Side-chain preferences of a minibinder against an actinomycete WXG100 protein

The starting design was an 87-residue minibinder whose three helices lay against a mostly helical surface of its target, an actinomycete member of the WXG100 family (proteins of about 100 residues with a WXG motif). All structures and binding outcomes here were predicted computationally, and none was measured.

Target sequence: MPAGNINLDYAEIMRVSGVMNQAVNDINPHLLSTKTSVEGLLDNGLFMQQSSPAMKAAYEKLTASLQQAVESINSFATQFTKIKESVEQMDKDIAASTNNG

Starting binder sequence: SKKEEELERLQRELNELQRRMGEVIIKIAEGGNKKLYLELDITIFKAFKTELKIALVEAPDEEKEELRSPIEYVDKEIEELERELRQ

Predicted complex (target, then binder):
């Protein structure tokens, strides 16, 4: 792989990692706020009534879907952070090898 | 049957809303703004409304009535969010 392509790959990895970390920091609090809003709607409509199995199942599916979205974003961000750390370690290894030489 | 056809339609709608949710999340990751967060919320509430409609179709008759009021509340929230999006 040409050296120029390797350098471009590093910059793209760093850019995407930054975007993903910012997305995690912005999106996760928002998804929690949205989940709280949904819970508020259900409480207002169902607080004084026992929930049917059908209603409980619908709410549990929504909650699971939101949790999966949060976990997917966190997992994606973790994978890019791990790639970024591997790139940074490789730069340190190259620098150390040059200095010892 | 009509019930099976309605469930298939609702499931297709839910799948499309889940796909749209993913698209909006990616756009927010690339540069979020107030309108994108409103679109995300609208998509989430529409998916929840679709889940409630599926539950309504599947529920025994004695359980159906309690599901209508939550659907109405979710509709009102969607309308309010859509109004905010247009501003």
């Amino acid at each position: 792989m040409p050296a120029g392509n390797i350098n471009l790959d590093y910059a793209e990895i760093m850019r995407v990692s930054g975007v993903m970390n910012q997305a995690v920091n912005d999106i996760n609090p928002h998804l929690l706020s949205t989940k709280t809003s949904v819970e508020g709607l259900l409480d207002n409509g169902l607080f004084m009534q026992q929930s049917s199995p059908a209603m409980k199942a619908a709410y549990e599916k929504l909650t699971a879907s939101l949790q999966q979205a949060v976990e997917s974003i966190n997992s994606f961000a973790t994978q890019f952070t791990k790639i970024k750390e591997s790139v940074e370690q490789m730069d340190k290894d190259i620098a150390a090898s040059t200095n010892n030489g | 049957s009509k019930k099976e056809e309605e469930l298939e339609r609702l499931q297709r709608e839910l799948n499309e809303l889940q796909r749209r949710m993913g698209e909006v999340i990616i756009k927010i990751a690339e540069g979020g703004n107030k309108k994108l967060y409103l679109e995300l919320d609208i998509t989430i509430f529409k998916a929840f409304k679709t889940e409630l409609k599926i539950a309504l179709v599947e529920a025994p008759d004695e359980e159906k009535e309690e599901l209508r009021s939550p659907i109405e509340y979710v509709d009102k929230e969607i309308e309010e969010l859509e109004r905010e999006l247009r501003q």

Binder helix 2 ran along the middle of the site. Its Y37 lay against target I27 and H30, its D41 hydrogen-bonded to target H30 and T34, and its I44, F45, F48, E51 and L52 continued along the surface toward target M55. Helix 1 met target I27 and I73, while helix 3 reached target L41, M55 and the loop residue S52. Each design below made one substitution in the template, meaning the best design up to that point.

Y73F, in binder helix 3, left predicted binding unchanged. The tyrosine had rested on target L41, and the phenylalanine kept that contact and also reached L46, while binder E51 lost its contact with target K61. The hydroxyl appeared dispensable at this stage, but removing it brought no net benefit, so the template kept Y73.

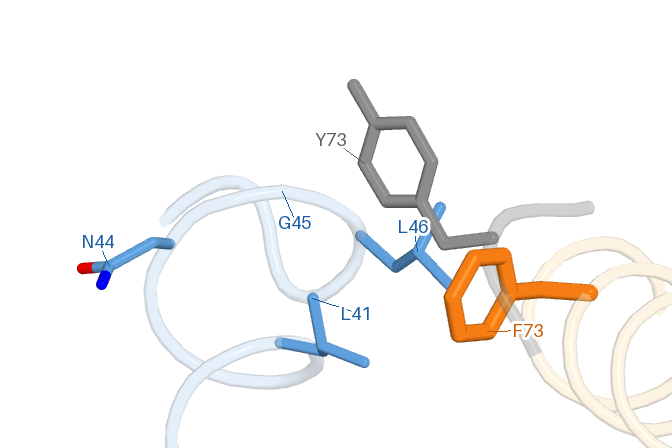
Y73F is shown with the old side chain in gray, the new one in orange, and target L41, N44, G45 and L46 in blue. Dashes in these pictures mark polar contacts in a single prediction; the description keeps to bonds found in a majority of the models.

Predicted binding was reduced by E63F, also in helix 3. The glutamate had sat against target S52, whereas the phenylalanine could not be placed with any certainty. A large nonpolar ring may be a poor partner for a small polar loop residue, although the uncertain placement makes that explanation tentative. E63 stayed.

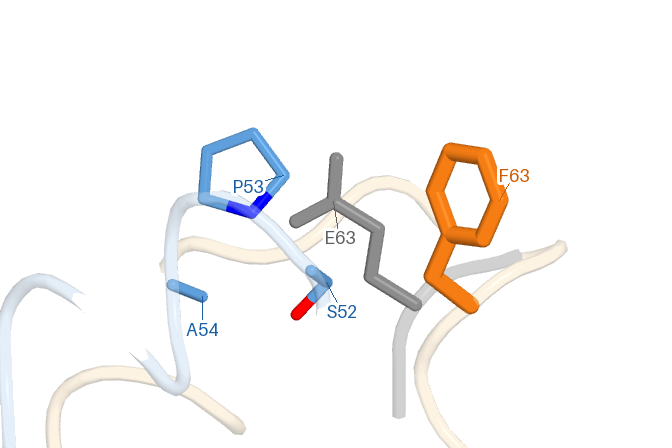
E63F is shown beside target S52, P53 and A54.

With K34E in helix 2, predicted binding was unchanged. Neither lysine nor glutamate made a lasting contact with the target, which probably explains why even a charge reversal had so little effect. The substitution was not carried forward.

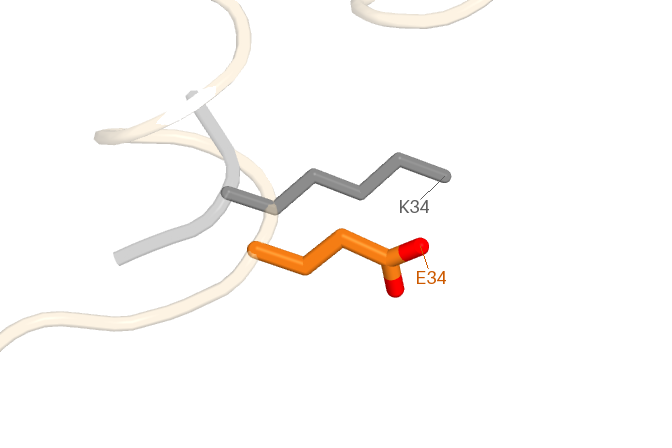
K34E is shown, with no target residue near enough to draw.

N15D in helix 1 made no appreciable difference to predicted binding. The asparagine had no consistent partner on the target, and the similarly sized but charged aspartate found none either. The template retained N15.

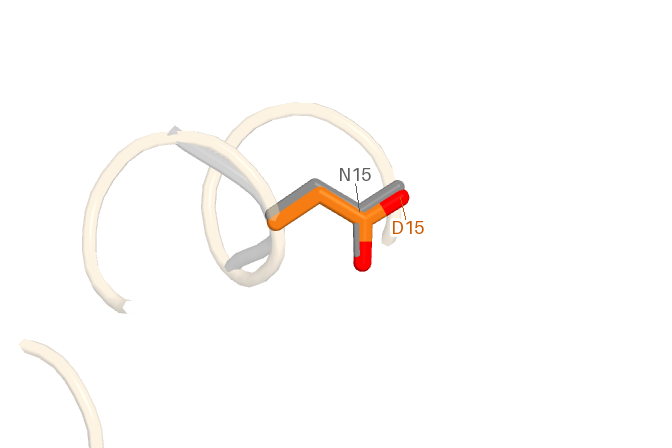
N15D is shown with the old binder overlaid on the new pose and no target residue within drawing range.

The I44T design, altered in the middle of helix 2, was level with the template in predicted binding. Isoleucine had packed against target T34 and L66, while threonine only grazed L31 and T34, and binder F48 lost contact with target L42. The contacts alone did not explain why this looser packing was tolerated, though threonine does share isoleucine's branching at the beta carbon. I44 remained.

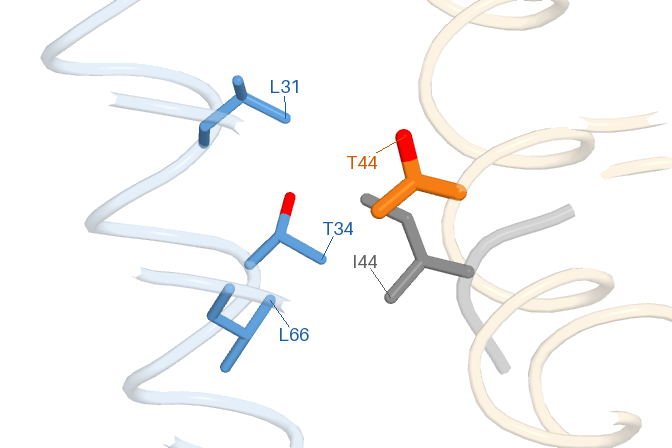
I44T is shown with target L31, T34 and L66.

P70N in helix 3 improved predicted binding. Proline had touched target M55, and asparagine kept that contact while extending to L42 in the target loop. Binder L67 also came to rest on target A54. Proline lacks the backbone NH needed for normal helical hydrogen bonding, so replacing it may have let the helix settle more closely against the target. This design became the template.

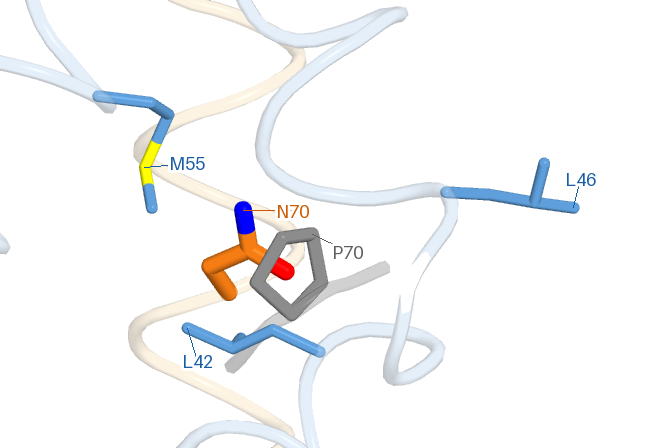
P70N is shown with target L42, L46 and M55.

At the same position, N70W reduced predicted binding. Tryptophan still contacted target L42 and M55, but binder F45 came away from target L41. The bulky ring plausibly disturbed neighbouring packing without reaching any new partner, suggesting that this spot suited a compact side chain. N70 was kept.

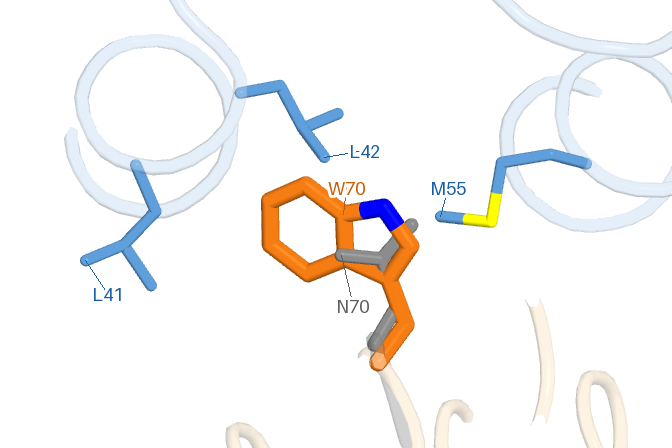
N70W is shown next to target L41, L42 and M55.

Predicted binding improved with I28L in helix 1. Both isomers lay against target I27, and the new contact appeared elsewhere, between binder F48 and target A58. Leucine branches one carbon farther from the backbone and generally favors helices more than isoleucine does, so it may have allowed the bundle to seat better. L28 joined N70 in the template.

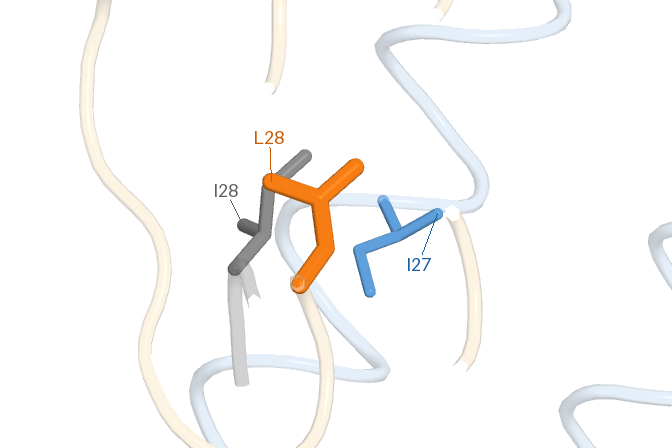
I28L is shown against target I27.

The next design carried L28F, and its predicted binding was reduced. Phenylalanine met target I27 just as leucine had, so the contacts offered no clear cause. Since isoleucine, leucine and phenylalanine are all hydrophobic, the preference for leucine was probably one of shape and size. The template kept L28.

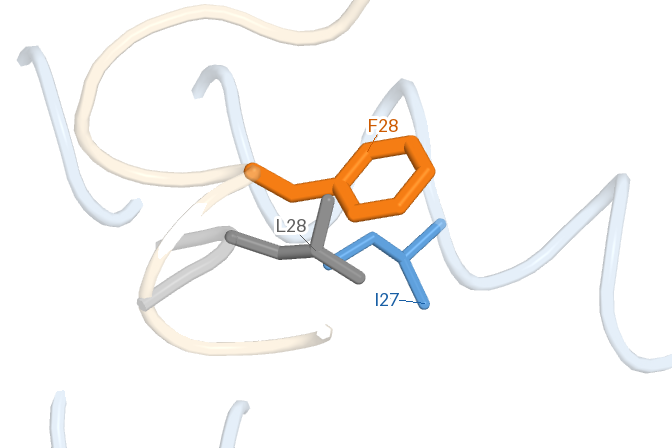
L28F is shown with target I27.

I44L in helix 2 lowered predicted binding. Leucine preserved the contacts with target T34 and L66, but binder F48, one helical turn away, lost target A58 and Y59. Taken with the tolerated threonine, this suggested that a beta-branched residue fitted position 44, whereas leucine's shape shifted the nearby packing unfavorably. I44 was retained, and the same exchange that had helped at position 28 did not transfer here.

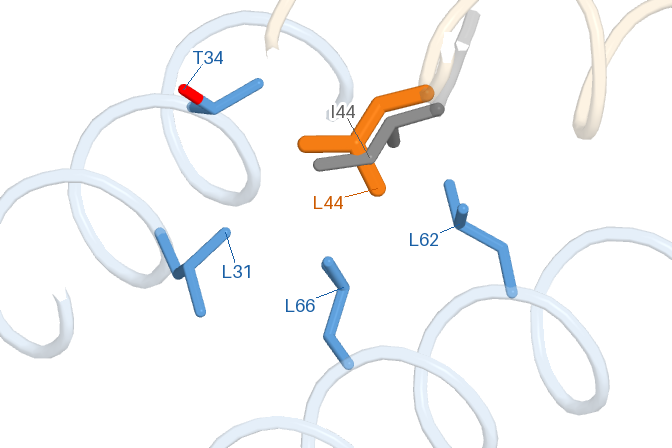
I44L is shown among target L31, T34, L62 and L66.

Y37L, near the start of helix 2, gave reduced predicted binding. The tyrosine had spanned target I27 and H30, while leucine reached only H30. A contact gained between binder Y73 and target L41 did not make up the difference. The length and flat face of the ring were probably needed to cover both target residues, and Y37 stayed.

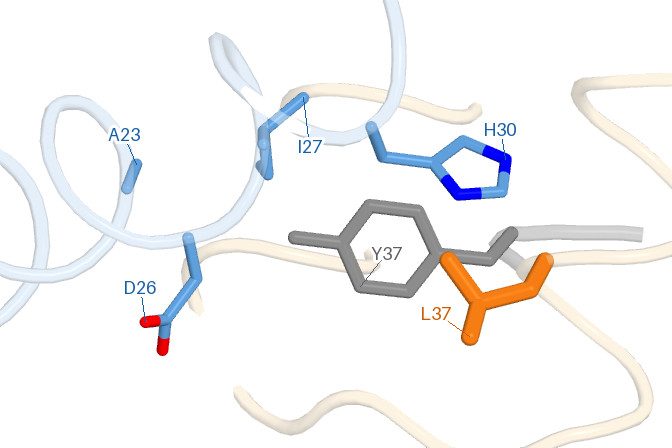
Y37L is shown with target A23, D26, I27 and H30.

Predicted binding was greatly reduced by E51G in helix 2. Glutamate had lain along target K61, whereas glycine scarcely brushed A58 and K61. Binder A55 gained a contact with target A54, but binder E66 lost its hydrogen bond to the backbone of target S52. The K61 contact had also disappeared in the Y73F design without a penalty, so its loss was unlikely to be the whole story. Glycine may also have destabilized the central helix, besides removing a negative charge near the lysine. E51 was kept.

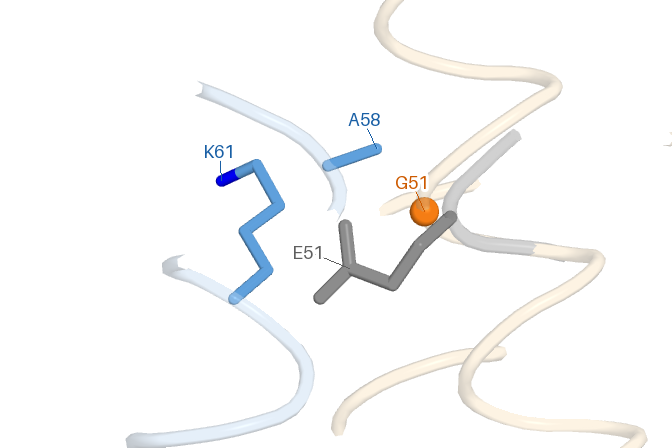
E51G is shown beside target A58 and K61.

A29L in helix 1 led to improved predicted binding. Alanine had reached only target M20, while leucine covered a hydrophobic patch formed by M20, I27 and F76. Elsewhere, binder Y37 gained a hydrogen bond to the backbone of target I27, and binder N70 gained one to the backbone of target D43. Binder E66 also ended up near D43, a potentially repulsive pairing of negative charges. The fuller packing and added hydrogen bonds apparently outweighed this, and L29 entered the template.

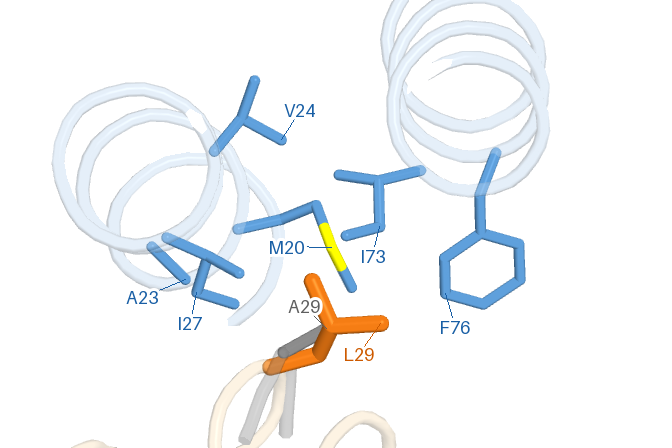
A29L is shown with target M20, A23, V24, I27, I73 and F76.

F48I, in the middle of helix 2, sharply reduced predicted binding. Phenylalanine had nestled among target V38, L42, A58, Y59 and L62, and isoleucine held on to only V38 and L62. Binder N70 also lost its hydrogen bonds to the side chain and backbone of target D43. Binder E51 picked up target L62 and binder E66 moved away from D43, but neither compensated. The shorter side chain seemed unable to fill the pocket, with effects extending to helix 3. F48 remained.

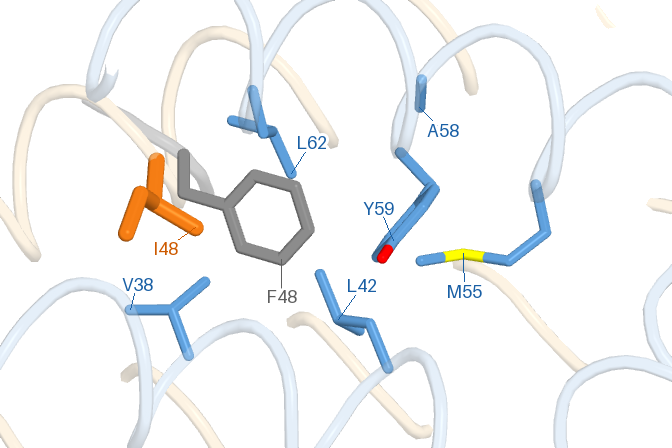
F48I is shown among target V38, L42, M55, A58, Y59 and L62.

For I25L in helix 1, predicted binding was unchanged. Either side chain rested on target I73, so this contact seemed indifferent to where the aliphatic chain branched. The template kept I25.

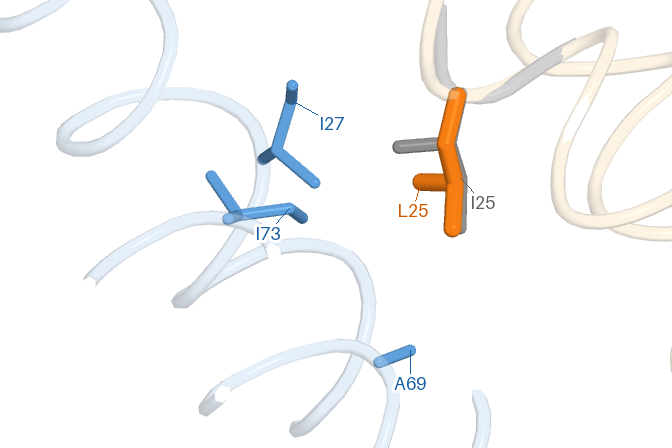
I25L is shown near target I27, A69 and I73.

Y37L was made again, now in the template containing L29, and predicted binding was greatly reduced. Here the tyrosine had contacted target D26, I27 and H30 and hydrogen-bonded to the I27 backbone. Leucine retained only H30, and the binder shifted on the target. Binder L29 lost target I27, binder N70 lost its hydrogen bond to the target D43 backbone, and binder E66 drew away from D43. The penalty was larger than before, probably because more of the interface now depended on the tyrosine. Y37 was retained.

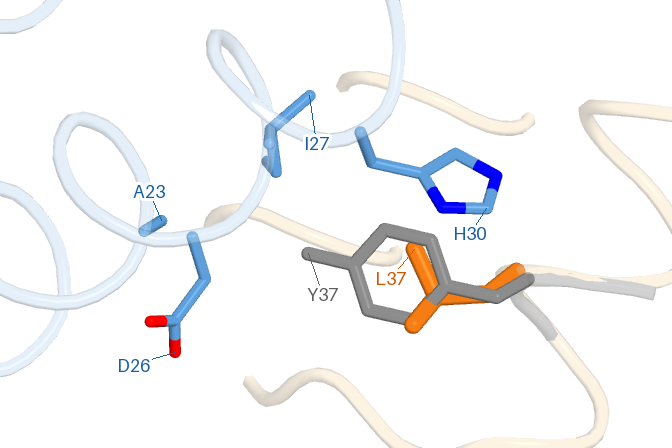
Y37L is shown alongside target A23, D26, I27 and H30.

The best design overall combined I28L, A29L and P70N. Its predicted binding was greatly improved over the start, and its interface was modelled with confidence.

Final binder sequence: SKKEEELERLQRELNELQRRMGEVIIKLLEGGNKKLYLELDITIFKAFKTELKIALVEAPDEEKEELRSNIEYVDKEIEELERELRQ

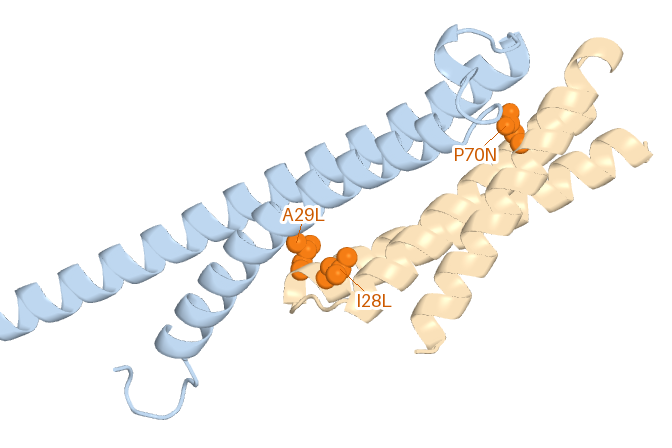
The final complex is shown with the target in pale blue, the binder in pale orange, and the side chains changed by I28L, A29L and P70N as orange spheres.

For this target, the predictions favored a binder anchored by aromatic residues on helix 2, with F48 in the pocket lined by target V38, L42, A58, Y59 and L62, and Y37 across target D26, I27 and H30. The same helix did best with a beta-branched residue at 44 and glutamate at 51. Binder D41 kept its hydrogen bonds to target H30 and T34, though it was never varied. On helix 1, the predictions favored leucines at 28 and 29 against the hydrophobic surface around target I27, and accepted either isoleucine or leucine at 25. On helix 3, they favored polar residues facing the target loop, with asparagine at 70 beside target L42 and D43, and glutamate at 63 beside target S52.

The predictions disfavored trading either aromatic anchor for the smaller aliphatic residues tried, placing leucine at binder position 44 or glycine at 51, and introducing large rings at 28, 63 or 70. Charge changes at binder positions 15 and 34, which had no lasting target contact, offered no predicted benefit.